# Substitutions in a minibinder for a DUF6455 protein

Our target was a DUF6455 domain-containing protein from Hyphomicrobiales.

Target sequence: MRVDTIDERLALFRQMMIRAGFDPQFPLIPDEALRAGAQRCLGCQSGEECRDWLRQAEPGAPVPDFCRNAAHFAEWAAGQVTVEQDALDEAVHSLDR

Starting minibinder: NNLSKKERKELKSIAYMLIRIARDLLRRLRELMKSGKSSKEAFYIQMEITELMRIISIILKALQ

The predicted pose of the binder on its target:
């Protein structure tokens, strides 16, 4: 029985974030939420199912129910939309100066 | 600063255009999220908005 390294699990977390529509390099998700999401992947028992899903799922396929982050990704997406809307409103005000 | 008046005007014009595109995509994304179905369109729209936000931020930084 093989046990994933920390780096392997964090790579799965990043890949799931990308599949959920997030850019791991663009910081629109609070650091605390990212840390909690990574911690859930480190403790997750579904690593093989996660890899299998990542290999075969089409872009836009819903993150599967076995993923402990699935509901959090949905919450993050809603939060990101709000942040993006607010940032665009602020950008317009800045340009209108 | 490093920018001419013409260059500042051009960058502002580009920024307004990109903001308009991003707002339209956000509106479409909200509609898709309300449907409750994940879709290929929603996935690519999320990625497009993120890239637009990055470019807009770069332009705003250059203007100030």

Every structure and every effect on binding here was a computed prediction, and none was measured.

## 1. Leu26→Trp

Taken alone, the Leu26→Trp variant was predicted to bind far less tightly than the starting design, our first template. On the binder's first helix, Leu26 had rested against the target's Val81, Glu84 and Gln85. With tryptophan, the binder could not be placed reliably, perhaps because the large ring did not fit.

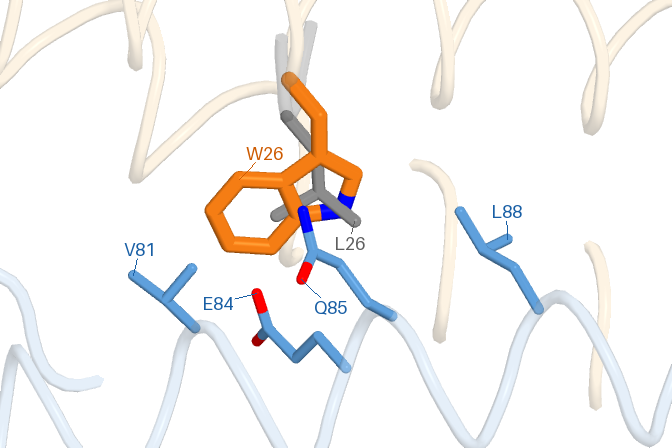
Leu26→Trp, with the old side chain in gray, the new one in orange, and target Val81, Glu84, Gln85 and Leu88 in blue. Here and below, any dashes link polar atoms that lie close in one sampled model; the description keeps to bonds found in a majority of the models.

## 2. Phe43→Trp

The modelled interaction benefited from Phe43→Trp, on the second helix. Phenylalanine had lain against target Arg19, Gly21, Pro59 and Gly60. Tryptophan kept the last two contacts and hydrogen-bonded to the backbone of target Ile18 and Arg19. Its ring NH, which phenylalanine lacks, probably made the difference. This variant became the template.

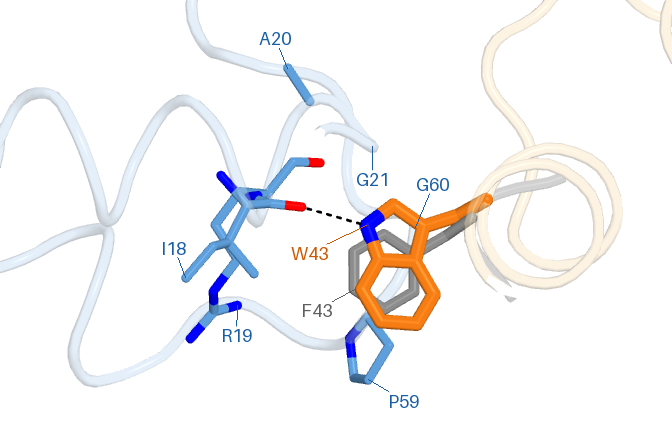
Phe43→Trp beside target Ile18, Arg19, Pro59 and Gly60.

## 3. Thr50→Asn

For Thr50→Asn, expected binding was stronger than the template's. Further along the second helix, threonine had only grazed the target. Asparagine hydrogen-bonded to the backbone of target Gly21 and leaned on Asp23, suggesting that its amide reached this loop better. We carried it forward alongside Trp43.

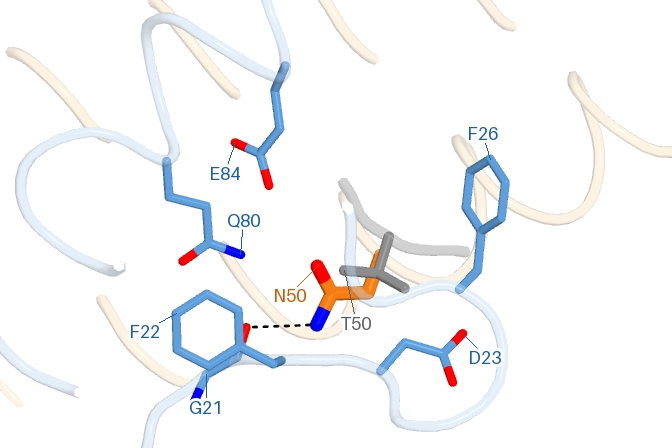
Thr50→Asn near target Gly21, Asp23, Phe26, Gln80 and Glu84.

## 4. Arg54→Thr

On its own, Arg54→Thr was predicted to loosen binding greatly. From the second helix, arginine had formed a salt bridge with target Asp23. Short, uncharged threonine found no lasting partner, and binder Asn50 lost touch with Asp23 too. That charge pair apparently mattered, and the template kept it.

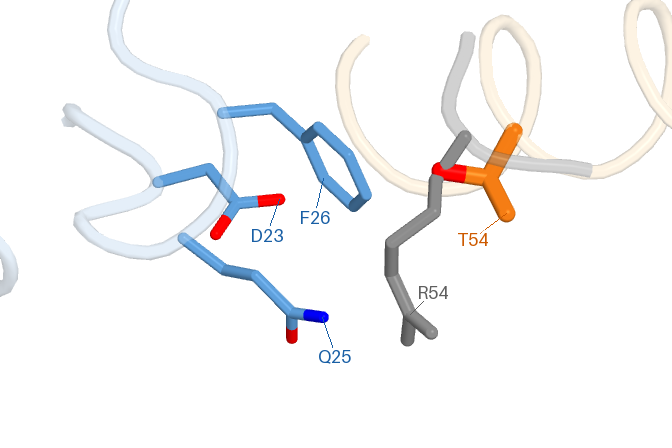
Arg54→Thr opposite target Asp23, Gln25 and Phe26.

## 5. Ile19→Leu and Arg30→Gln

The computed interaction suffered with Ile19→Leu and Arg30→Gln, both on the first helix. Leucine met target Leu88, Ala91 and Val92, as isoleucine had. Glutamine stayed against target Val81 but lacked arginine's hydrogen bond to Gln85. Either the altered shape or the missing bond could have been responsible.

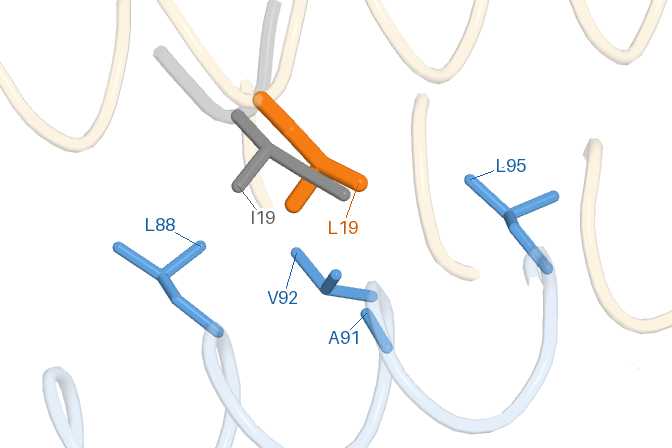
Ile19→Leu among target Leu88, Ala91, Val92 and Leu95.

## 6. Ser39→Pro

For Ser39→Pro, expected binding was on par with the template's. At the start of the second helix, proline still touched target Gly60 but gave up serine's hydrogen bond to its backbone. Helices often accept proline in their first turn, and the bond seemed dispensable. The template retained serine.

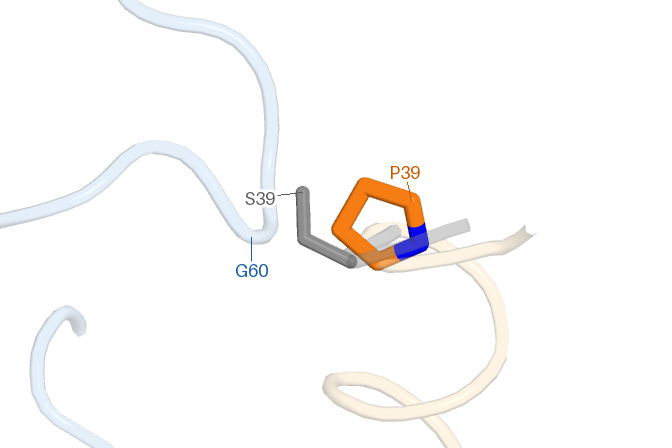
Ser39→Pro next to target Gly60.

## 7. Asn50→Lys and Met53→Val

Taken together, Asn50→Lys and Met53→Val gave much weaker predicted binding. Lysine lost asparagine's hold on target Gly21 and Asp23. Methionine had reached target Phe26 and Leu88, whereas valine only brushed Leu88. The middle of the second helix thus lost both polar and hydrophobic contacts, and we could not separate their costs.

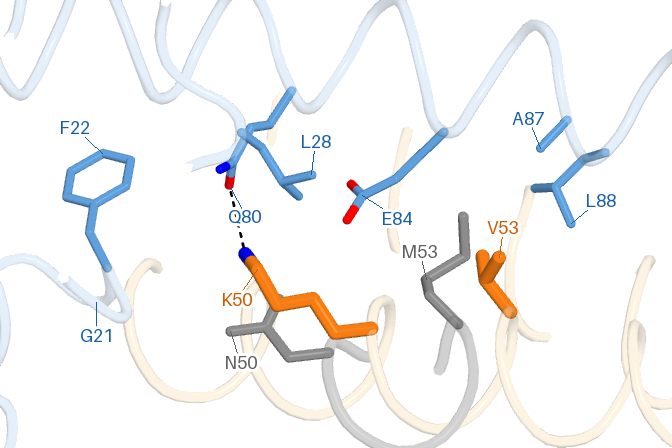
Asn50→Lys and Met53→Val with target Gly21, Gln80, Glu84 and Leu88.

## 8. Trp43→Phe

The modelled interaction suffered when Trp43→Phe restored the original ring. Phenylalanine still covered target Pro59 and Gly60, but the hydrogen bonds to the backbone of Ile18 and Arg19 disappeared. This supported our reading that tryptophan's NH was useful, now with binder Asn50 present too.

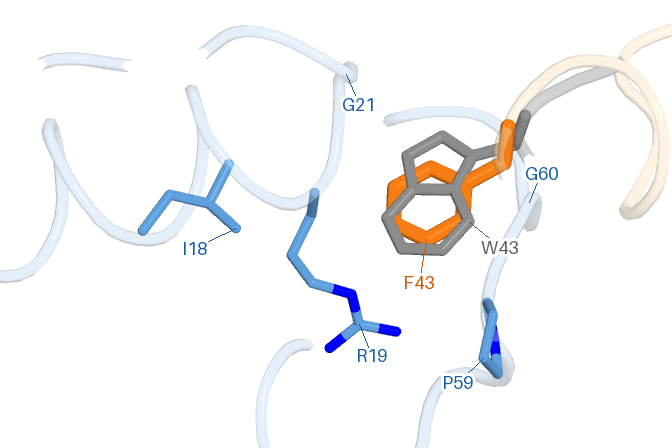
Trp43→Phe beside target Ile18, Arg19, Gly21, Pro59 and Gly60.

## 9. Leu63→Met

For Leu63→Met, near the binder's C-terminus, expected binding roughly matched the template's. Leucine had scarcely reached target Leu95, while flexible methionine settled against it. The closer contact brought no clear advantage, so leucine stayed.

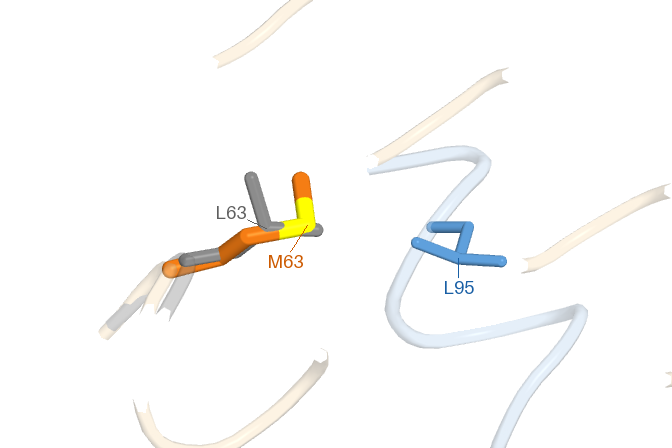
Leu63→Met near target Leu95.

## 10. Arg23→Glu and Ile56→Val

The variant combining Arg23→Glu and Ile56→Val was predicted to bind less tightly. On the first helix, glutamate touched target Leu88 but replaced a salt bridge to Asp89 with two neighboring negative charges. On the second, position 56 made only glancing contact before and after. Charge reversal seemed the likelier cause, though it was never tried alone.

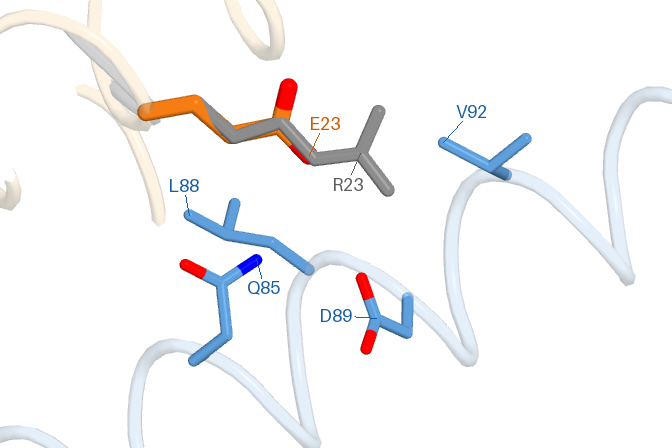
Arg23→Glu facing target Gln85, Leu88, Asp89 and Val92.

## 11. Lys40→Pro

The computed interaction suffered with Lys40→Pro. Both residues merely skimmed target Pro59 and Gly60, so their own contacts explained little. Nearby, binder Ser39 lost its hydrogen bond to target Gly60, and binder Trp43 its packing against target Ile18. Proline may have shifted the start of the second helix.

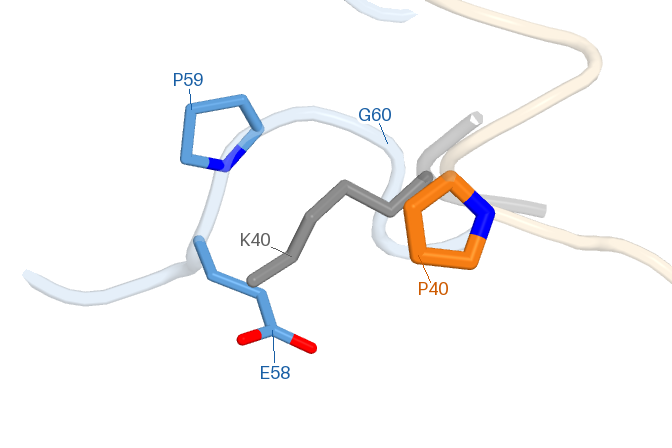
Lys40→Pro alongside target Glu58, Pro59 and Gly60.

## 12. Ile49→Ala

For Ile49→Ala, on the second helix, expected binding was weaker than the template's. Isoleucine had only brushed target Glu84, and alanine made no consistent contact. Yet contacts changed along both binder helices, so the larger hydrophobic side chain may have helped hold them in position.

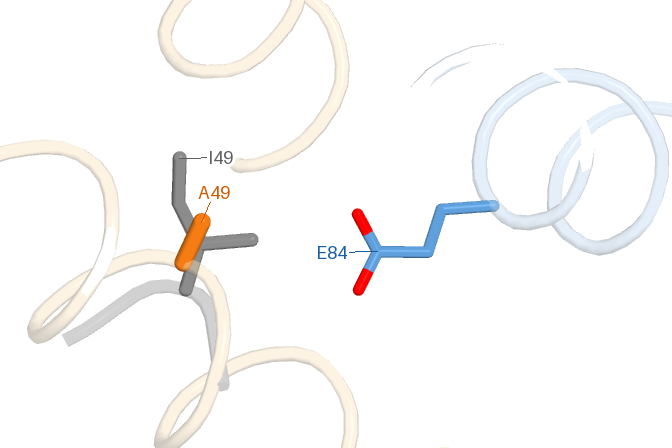
Ile49→Ala near target Glu84.

## 13. Leu63→Val

Taken alone, the Leu63→Val variant was predicted to bind about as tightly as the template, which stayed unchanged. Valine grazed target Leu95 just as leucine had. Recalling methionine, we could infer that this peripheral position tolerated several hydrophobic shapes.

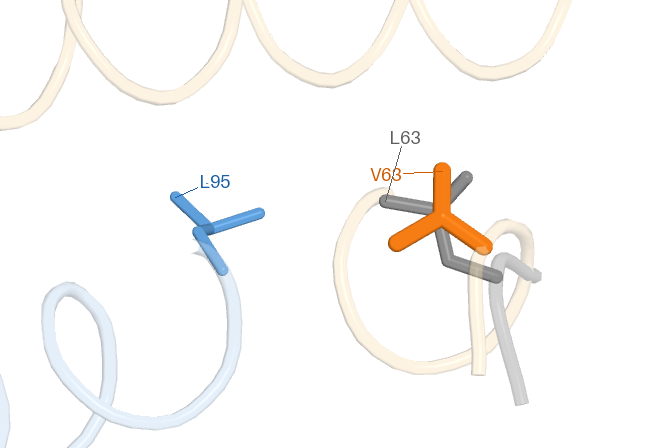
Leu63→Val beside target Leu95.

## 14. Gln46→Glu and Leu60→His

The modelled interaction suffered badly with Gln46→Glu and Leu60→His, both on the second helix. Glutamine had hydrogen-bonded to target Glu84; glutamate bonded to target Gln80 but brought a like charge close to Glu84. Histidine traded leucine's hydrophobic contacts with target Ala91 and Leu95 for a hydrogen bond to Ser94. Repulsion, lost packing or both could have contributed.

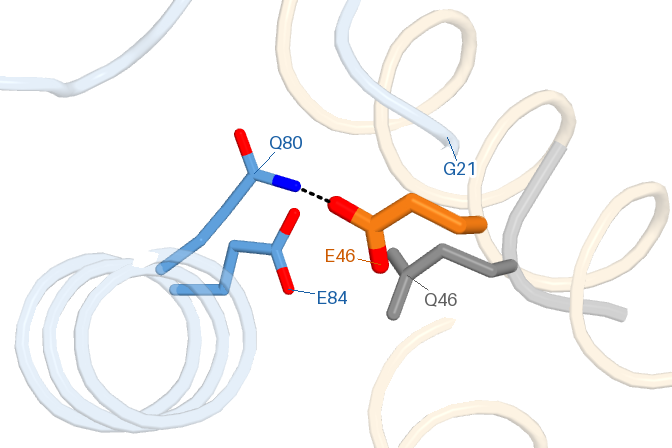
Gln46→Glu with target Gly21, Gln80 and Glu84.

## 15. Tyr16→Val and Gln46→His

For Tyr16→Val with Gln46→His, expected binding was far weaker. On the first helix, tyrosine had pressed against target Leu95 and hydrogen-bonded to Asp96, whereas valine hardly reached Leu95. Histidine preserved glutamine's contacts with target Gln80 and Glu84 but left Gly21, to which binder Asn50 also lost its hydrogen bond. Losing tyrosine looked costly, but histidine may have shared the blame.

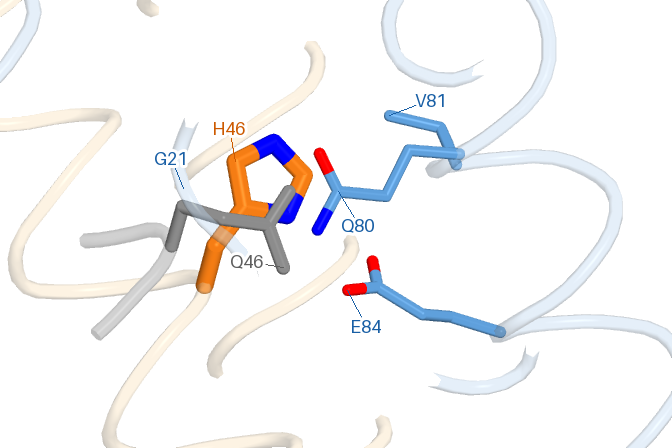
Gln46→His with target Gly21, Gln80, Val81 and Glu84.

## 16. Leu60→Phe

By itself, Leu60→Phe was predicted to weaken binding. The ring met target Ala91 and Leu95, as leucine had, but among other shifts, binder Lys12 lost its hydrogen bond to the backbone of target Leu95. Perhaps the extra bulk disturbed the fit at this end.

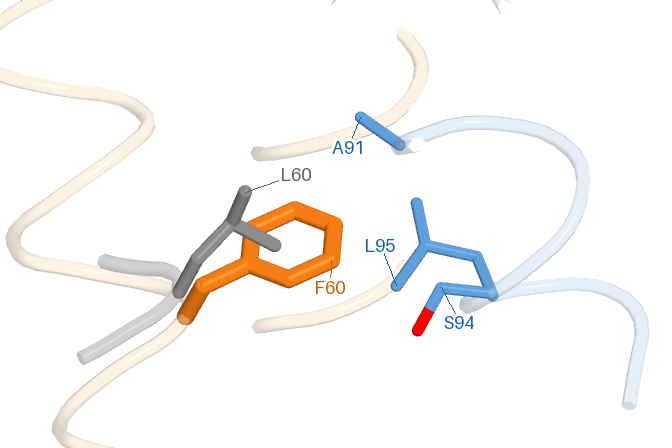
Leu60→Phe near target Ala91, Ser94 and Leu95.

## 17. Leu26→Ile and Arg30→Gln

The computed interaction benefited from Leu26→Ile with Arg30→Gln, and this variant became the template. Of leucine's target partners, Val81, Glu84 and Gln85, isoleucine kept only Gln85. Glutamine again touched target Val81 without bonding to Gln85, while binder Arg54 gained contact with target Phe26. These contacts did not readily explain the gain. Arg30→Gln had also appeared in a losing pair, and neither substitution was tried alone.

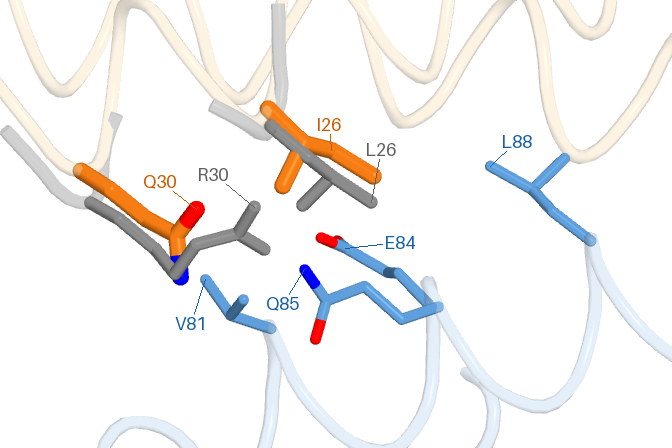
Leu26→Ile and Arg30→Gln opposite target Val81, Glu84, Gln85 and Leu88.

## What the predictions favored

That last variant was the best overall, with far stronger predicted binding than the start. It carried Leu26→Ile, Arg30→Gln, Phe43→Trp and Thr50→Asn.

Final minibinder: NNLSKKERKELKSIAYMLIRIARDLIRRLQELMKSGKSSKEAWYIQMEINELMRIISIILKALQ

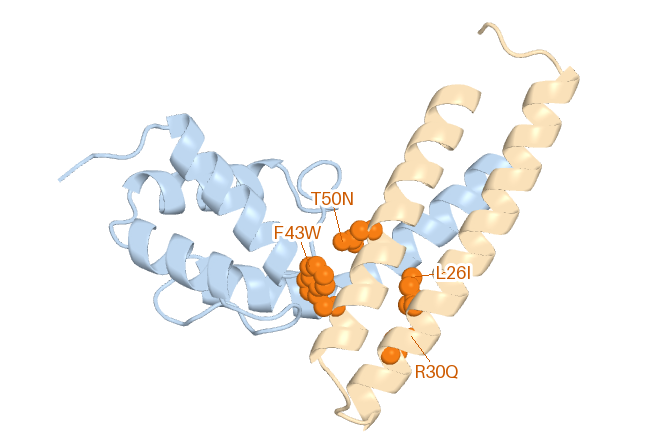
The final complex, with the target in pale blue, the binder in pale orange and the substituted side chains as orange spheres.

So what did this target want? At its loops, the predictions favored side chains that could hydrogen-bond to its backbone: binder Trp43 to target Ile18 and Arg19, and binder Asn50 to target Gly21. They also strongly favored keeping the binder's positive Arg54 opposite target Asp23.

Along the target's helix, binder Ala15, Ile19, Ala22, Met53 and Leu60 covered the hydrophobic strip from target Leu88 to Leu95. Around it, binder Tyr16, Arg23 and Gln46 offered hydrogen-bond donors or positive charge to target Asp96, Asp89 and Glu84, respectively, though these were changed only in double variants. Isoleucine and glutamine were favored as a pair at binder positions 26 and 30, while positions 39 and 63 tolerated the substitutions tried.

On the binder, the predictions argued against large rings at 26 or 60, proline at 40, alanine at 49 and, less certainly, acidic side chains at 23 or 46, where they faced the target's own negative charges.